The target is an HPr domain-containing protein from bacteria.

Target sequence: MRKVNIKFRDVEQVRQFVNTIDKFDASFDLGSGKKVVDAKSILGVMALDLSGPLCLRYHSDDKEIEEKIAPFVYMEA

Starting nanobody, numbered sequentially rather than by an antibody scheme: QLQLVESGGGLVQAGGSMRLSCAASRNDDYLLYGWHRQAPGKQRELVAKIFSSSTTYADSVKGRFTISRDNTKNTVYLQMNSLKVEDTAVYYCAALDIVTSTTYWGQGTQVTVSS

In silico complex, binder last:
């Protein structure tokens, strides 16, 4: 299982992110505090607090996934 | 553990070019590298990041800066062209290990752009 922090600048980045991960067969969960949603659900993602970093969890070590999500990855710990 | 050492900074005239280098102590495919900068009195900001063939740039540097990686030398570069006085900052190399979710930081290198 992989875990990375991600951050969206605006709603367009949310749409791009969801479209990107929707092409993969892996399961993706996106969390903000205690709230966890299916990251492939745009409505679910929009219900989160999007003002700060979010925790993305997915069950794959497919390097293409990491490559495609890299634009959204937040590097401050 | 991962050590990052920046080099290549210094003084440059506005409109000039400079290349920063970041040497990493190990060669791993799962490292996402970034260049950040911190100007006096400001918060540190992302300048560019790279993972495999994926690159991302801050709007303020698009078209002027290029991030690249040489896997044979464990080195990440930041090519800075058309430099402006507002590019003056300490530039930090960072690496995120996406397996452990650990971020590593270099000590930084000063870039000063004079008019």
């Amino acid at each position: 299982m992989r875990k990375v922090n991600i951050k969206f600048r605006d709603v367009e980045q949310v749409r791009q992110f969801v479209n990107t991960i929707d092409k993969f067969d892996a399961s993706f969960d996106l969390g903000s505090g205690k709230k966890v949603v299916d990251a492939k659900s745009i409505l679910g993602v929009m219900a989160l607090d999007l003002s700060g970093p979010l925790c993305l969890r997915y069950h794959s070590d497919d390097k293409e996934i990491e490559e495609k999500i890299a634009p959204f990855v937040y590097m401050e710990a | 553990q991962l050590q990052l050492v920046e080099s290549g900074g210094g003084l440059v005239q506005a409109g000039g070019s400079m290349r920063l280098s970041c040497a990493a102590s190990r060669n791993d495919d799962y490292l996402l590298y970034g260049w950040h900068r911190q100007a006096p009195g400001k918060q540190r900001e992302l300048v560019a990041k790279i993972f495999s063939s994926s690159t991302t740039y801050a709007d303020s540097v698009k078209g002027r800066f290029t991030i690249s990686r040489d896997n044979t030398k464990n080195t990440v570069y930041l090519q800075m062209n058309s430099l402006k006085v507002e590019d003056t900052a300490v530039y930090y190399c960072a690496a995120l290990d996406i397996v452990t979710s650990t971020t590593y930081w270099g000590q930084g290198t000063q870039v000063t752009v004079s008019s």

All structures and outcomes here come from computational prediction, not from laboratory measurement.

## Variant 1: positions 51 and 98

The nanobody receives tryptophan in place of Phe51 in CDR2 and methionine in place of Ile98 in CDR3. Phe51 rests against target Glu66 and Glu67, and Ile98 against target Val4 and Glu66. The pair is predicted to impair binding severely, so the starting design remains the parent sequence. No reliable complex emerges. The larger ring or the longer, more flexible chain may fit poorly, but their effects cannot be separated.

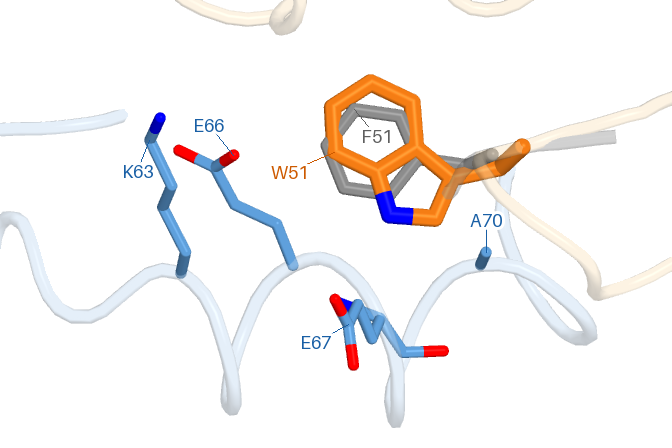
Tryptophan (orange) in place of Phe51 (gray), with target Lys63, Glu66, Glu67 and Ala70 (blue). Each close-up shows one of several predicted models, with close polar atoms joined by dashes; the text goes by what most predictions agree on, which may be fewer bonds.

## Variant 2: position 54

This variant has tyrosine in place of Ser54, a CDR2 residue that touches target Glu67 and hydrogen-bonds to its backbone. The mutation is computed to be highly unfavorable, leaving the nanobody's placement uncertain. Tyrosine keeps a hydroxyl, but its bulky ring probably holds that group too far out to make the same bond.

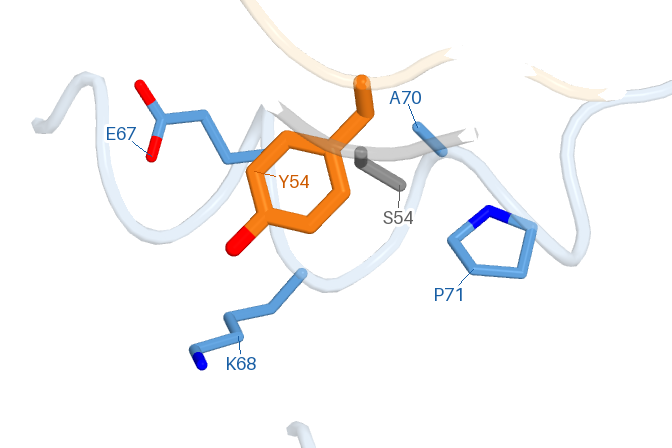
Tyrosine in place of Ser54, with target Glu67, Lys68, Ala70 and Pro71.

## Variant 3: positions 49 and 56

CDR2 takes leucine in place of Lys49 and methionine in place of Thr56. Lys49 hydrogen-bonds to the backbone of target Ala70, Pro71 and Val73 and leans on that proline, which Thr56 only grazes. The combination is predicted to be very damaging and yields no dependable structure. Leucine's side chain cannot donate hydrogen bonds to backbone carbonyls, a plausible cause, although the methionine may contribute.

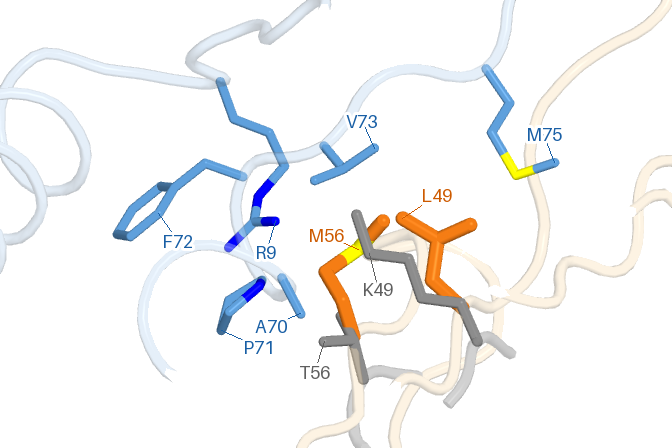
Leucine in place of Lys49 and methionine in place of Thr56, near target Ala70 through Val73.

## Variant 4: positions 34 and 49

Serine in place of Gly34, a CDR1 residue that brushes target Met75, accompanies arginine in place of the backbone-binding Lys49. Together they are predicted to impair binding greatly, and the new contacts cannot be assigned. Keeping the positive charge is not enough here: arginine's broad, flat tip may not suit lysine's site, or serine may crowd the space beside position 34.

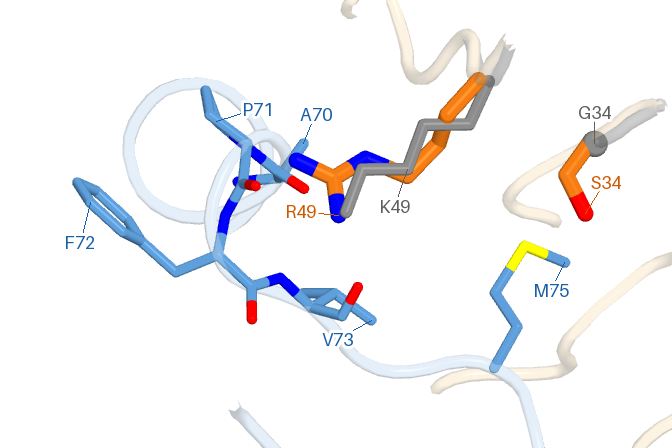
Serine in place of Gly34 and arginine in place of Lys49, overlaid on the parent complex near target Ala70 through Val73 and Met75.

## Variant 5: positions 51 and 53

The mutations are leucine in place of Phe51 and glycine in place of Ser53. Both original CDR2 residues engage target Glu67, the ring by packing and the serine through backbone and side-chain hydrogen bonds. The variant is computed to be strongly unfavorable, with no trustworthy binding geometry. Losing both a flat surface and a hydroxyl may loosen the loop's hold on the target helix.

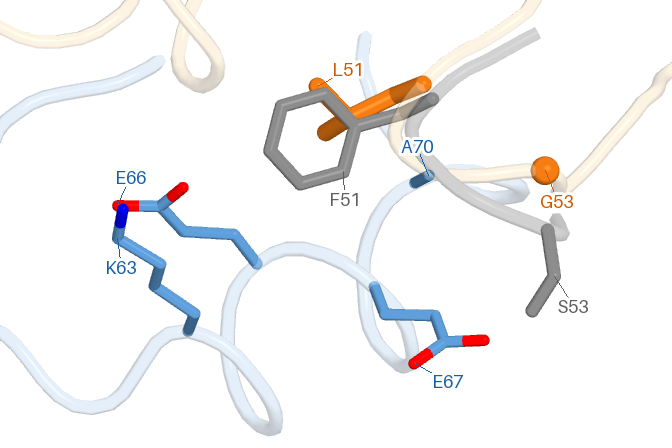
Leucine in place of Phe51 and glycine in place of Ser53, near target Glu66 and Glu67.

## Variant 6: positions 49 and 51

Arginine in place of Lys49 now joins leucine in place of Phe51, altering both the donor to the target backbone and the ring against the two target glutamates. This pairing is predicted to be severely damaging, and the complex is again uncertain. Neither mutation has been tested alone, so either could be responsible.

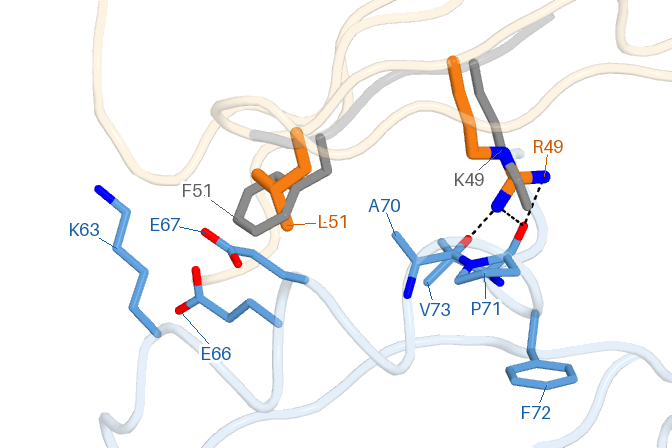
Arginine in place of Lys49 and leucine in place of Phe51, with target Glu66, Glu67 and Ala70 through Val73.

## Variant 7: positions 101 and 103

CDR3 takes glutamine in place of Ser101, which hydrogen-bonds to the backbone of target Lys3, and methionine in place of Thr103, which has no consistent partner. The variant is predicted to improve binding and becomes the parent sequence.

Gln101 bonds to the backbone of target Asn5, while Met103 and Lys49 now pack against target Met75. Nanobody His36 gains contact with target Ala77, although Leu32 loses target Ala70 and Ile98 loses target Val4. Fuller burial of the hydrophobic Met75 may help, as may glutamine's longer reach.

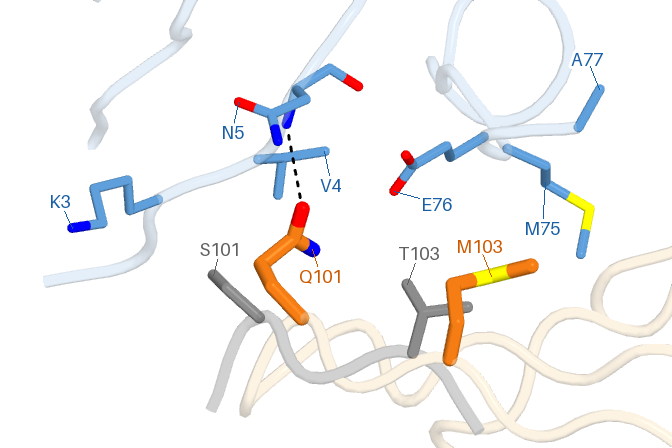
Glutamine in place of Ser101 and methionine in place of Thr103, with target Lys3 through Asn5 and Met75 through Ala77.

## Variant 8: position 30

Here CDR1 carries proline in place of Tyr30, which hydrogen-bonds to target Arg2 in the parent complex. The mutation is computed to be unfavorable and is not kept. Pro30 merely skims target Glu66, and nanobody Lys49 loses contact with target Met75. New hydrogen bonds from nanobody His36 and Gln101 apparently do not compensate for the lost contacts or for proline's constraint on the loop.

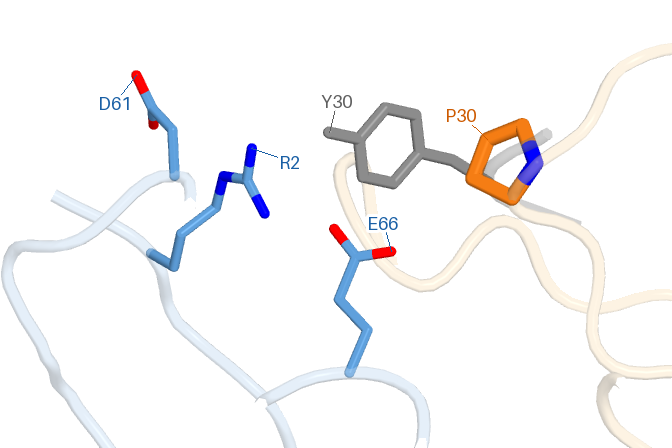
Proline in place of Tyr30, with target Arg2, Asp61 and Glu66.

## Variant 9: position 32

This variant puts methionine in place of Leu32, a CDR1 residue lying against target Val73 and Met75. It is predicted to be advantageous and is carried forward. Met32 keeps both contacts and also reaches target Ala70. Nanobody Ile98 and Gln101 now touch target Val4, and His36 trades its contact with target Ala77 for a bond to the backbone of target Met75. A longer, unbranched chain probably follows this hydrophobic patch more closely.

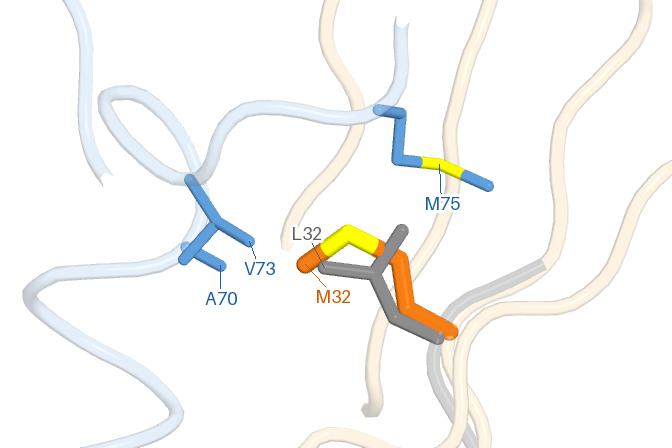
Methionine in place of Leu32, with target Ala70, Val73 and Met75.

## Variant 10: positions 52 and 102

Arginine in place of Ser52 in CDR2 comes with asparagine in place of Thr102 in CDR3. Ser52 touches target Glu67, whereas Thr102 makes no lasting contact. Computed to be favorable, both mutations enter the parent sequence.

Arg52 forms a salt bridge with target Glu66, lies along target Lys63 and Glu67, and hydrogen-bonds to the Lys63 backbone. These gains seem to outweigh the nearness of that lysine's positive charge. Nanobody His36 and Arg44 meet target Ala77, and Gln101 shifts its bond to the backbone of target Lys3. Asn102 finds no steady partner, but an indirect contribution cannot be excluded.

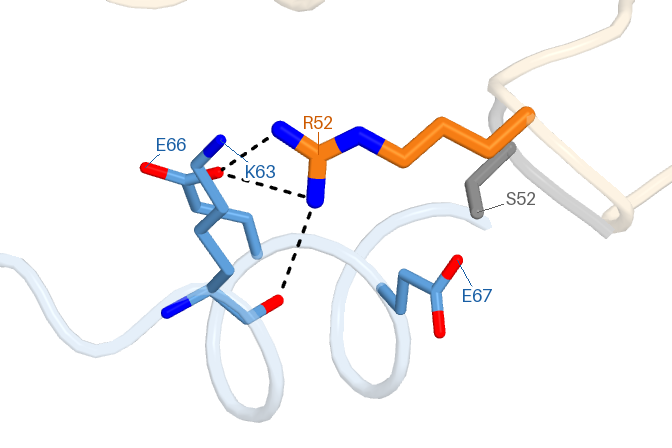
Arginine in place of Ser52, with target Lys63, Glu66 and Glu67.

## Variant 11: positions 49 and 56

Two aromatic residues enter CDR2: tryptophan in place of Lys49, which still bonds to the target backbone, and phenylalanine in place of Thr56, at the edge of target Pro71. They are predicted to impair binding sharply, and no credible complex forms. The rings may be too bulky, and tryptophan's single donor is unlikely to reproduce lysine's bonds.

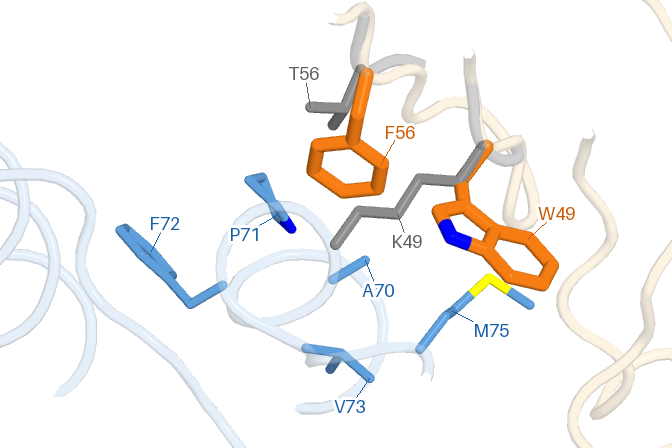
Tryptophan in place of Lys49 and phenylalanine in place of Thr56, overlaid on the parent complex near target Ala70 through Val73.

## Variant 12: position 34

The sole mutation is tyrosine in place of Gly34, which only lightly contacts target Met75. It is predicted to be highly damaging. With no reliable structure the cause is uncertain, but a large ring may displace neighboring side chains. A residue with little direct contact can still matter.

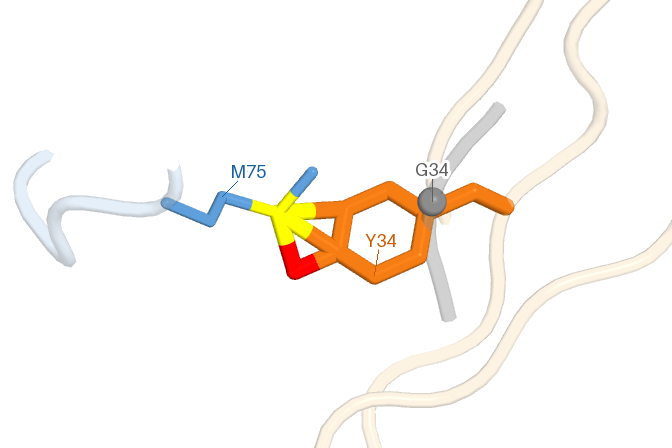
Tyrosine in place of Gly34, with target Met75.

## Variant 13: positions 29 and 49

This variant has glutamate in place of Asp29, the CDR1 salt-bridge partner of target Lys63, and aspartate in place of Lys49, the donor to the target backbone. The result is computed to be very unfavorable, without a well-defined interface. Glutamate preserves the charge at 29, whereas aspartate at 49 reverses it and cannot donate to carbonyls, making it the likelier, though unproven, cause.

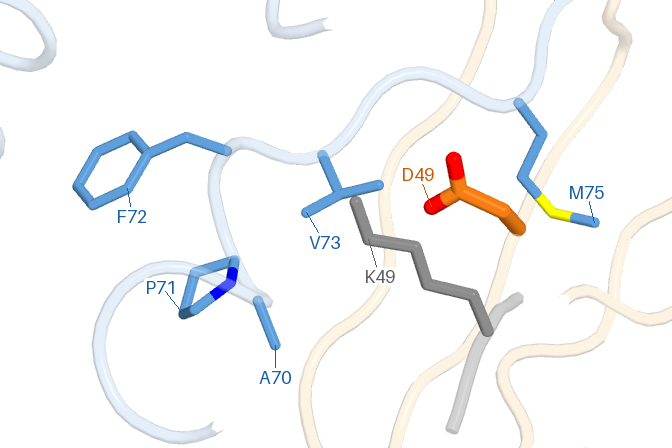
Aspartate in place of Lys49, with target Ala70 through Val73 and Met75.

## Variant 14: positions 98 and 101

CDR3 receives glutamine in place of Ile98, which touches target Glu66, and isoleucine in place of Gln101, which lies against target Lys3 and Val4 and bonds to the Lys3 backbone. The pair is predicted to impair binding greatly. Gln98 makes only glancing contacts, Ile101 touches Lys3 without the bond, and the nanobody's His36 and Arg44 leave target Ala77. Lost packing and lost hydrogen bonding may both contribute.

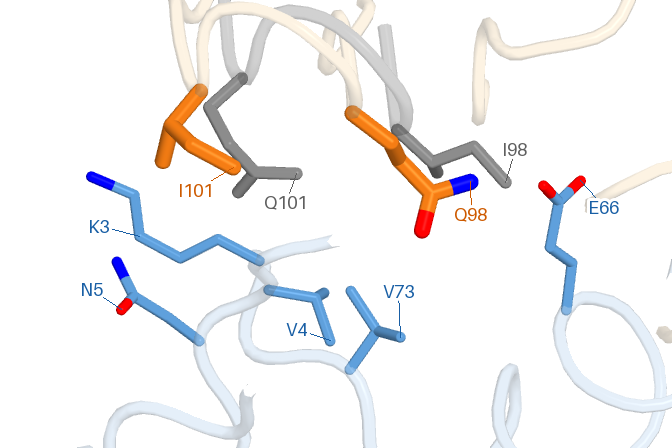
Glutamine in place of Ile98 and isoleucine in place of Gln101, with target Lys3 through Asn5, Glu66 and Val73.

## Variant 15: positions 51 and 52

Tryptophan in place of Phe51 is combined with glycine in place of Arg52. Phe51 covers target Glu66, Glu67 and Ala70, while Arg52 supplies the salt bridge to Glu66. The variant is computed to be strongly unfavorable. Trp51 retains Glu66 and Ala70 but loses Glu67, and Gly52 has no stable contact. Removing arginine's interactions is probably costly, though the larger ring may add to the loss.

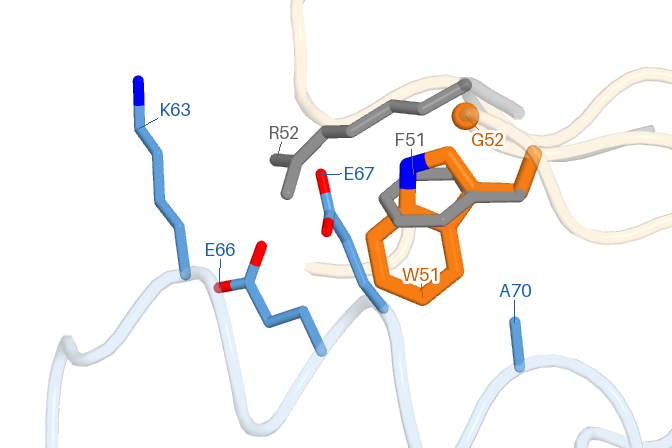
Tryptophan in place of Phe51 and glycine in place of Arg52, with target Lys63, Glu66, Glu67 and Ala70.

## Variant 16: position 33

CDR1 takes isoleucine in place of Tyr33, which scarcely reaches target Met75. The mutation is predicted to be tolerated, with essentially no change, and the parent sequence stays as it is. Ile33 is equally peripheral, which may explain the neutral result despite added contacts from nanobody Arg52 and Ser53.

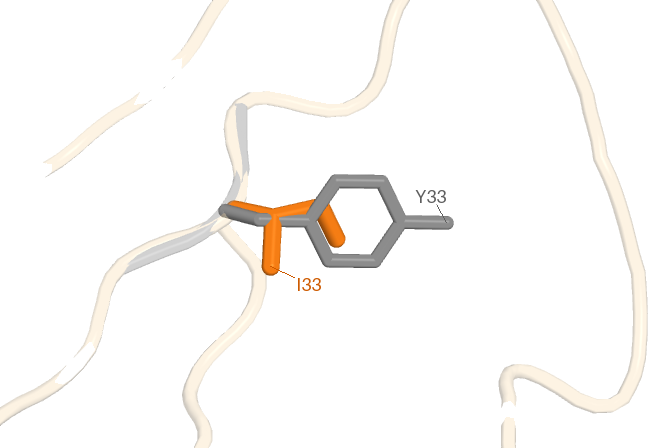
Isoleucine in place of Tyr33, with no target residue near enough to show.

## Variant 17: position 101

This variant places tryptophan in place of Gln101, the hydrogen-bond partner of the target Lys3 backbone. It is predicted to be damaging and is set aside. Trp101 spreads over target Val4, Asn5 and Val73, but the bond disappears, and nanobody Ile98 loses target Glu66. Broader packing seems a poor substitute for a polar link to this strand.

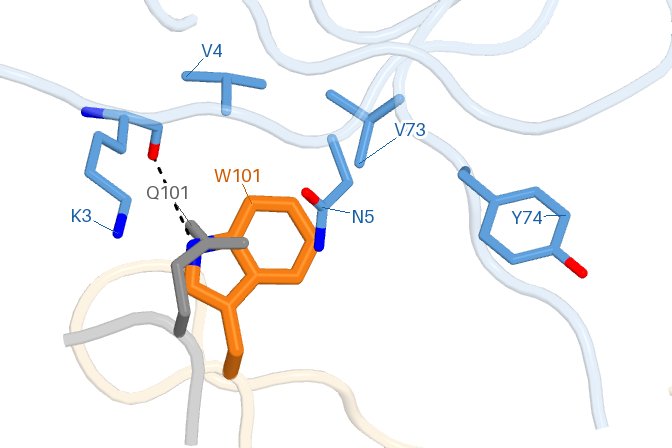
Tryptophan in place of Gln101, with target Lys3 through Asn5, Val73 and Tyr74.

## What the target favors

The best design is variant 10, which carries Met32, Arg52, Gln101, Asn102 and Met103. Together these mutations are predicted to improve binding greatly over the start, with a confidently modelled interface.

Final sequence: QLQLVESGGGLVQAGGSMRLSCAASRNDDYLMYGWHRQAPGKQRELVAKIFRSSTTYADSVKGRFTISRDNTKNTVYLQMNSLKVEDTAVYYCAALDIVTQNMYWGQGTQVTVSS

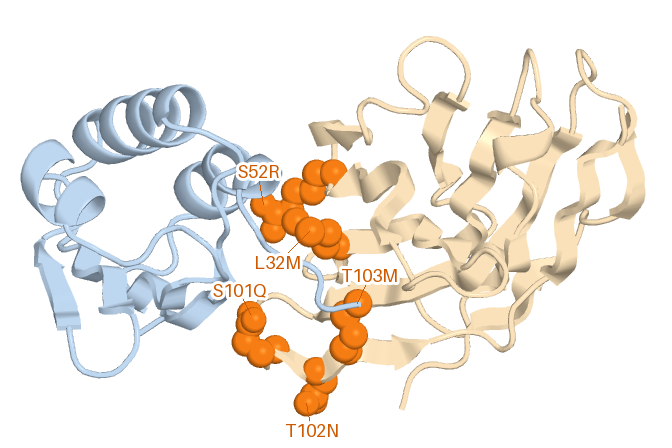
The final complex, with the target pale blue, the nanobody pale orange and the mutated side chains as orange spheres.

The predictions favor a binder that covers the target's hydrophobic Ala70, Val73 and Met75 with flexible nonpolar side chains, here methionines at 32 and 103. Along the target helix, they favor phenylalanine at 51 and isoleucine at 98 for packing, with complementary charges nearby: Arg52 for target Glu66 and Asp29 for target Lys63. Exposed target backbone suits hydrogen-bonding side chains, namely lysine at 49, a small serine at 54 and glutamine at 101.

The predictions argue against large rings at binder positions 34, 54 and 101, and against proline at 30, while position 33 accepts isoleucine. Every variant replacing Lys49, Phe51 or Ile98 is computed to be strongly unfavorable. Each carries two mutations, so individual costs are unknown, but keeping all three residues is the best-supported choice.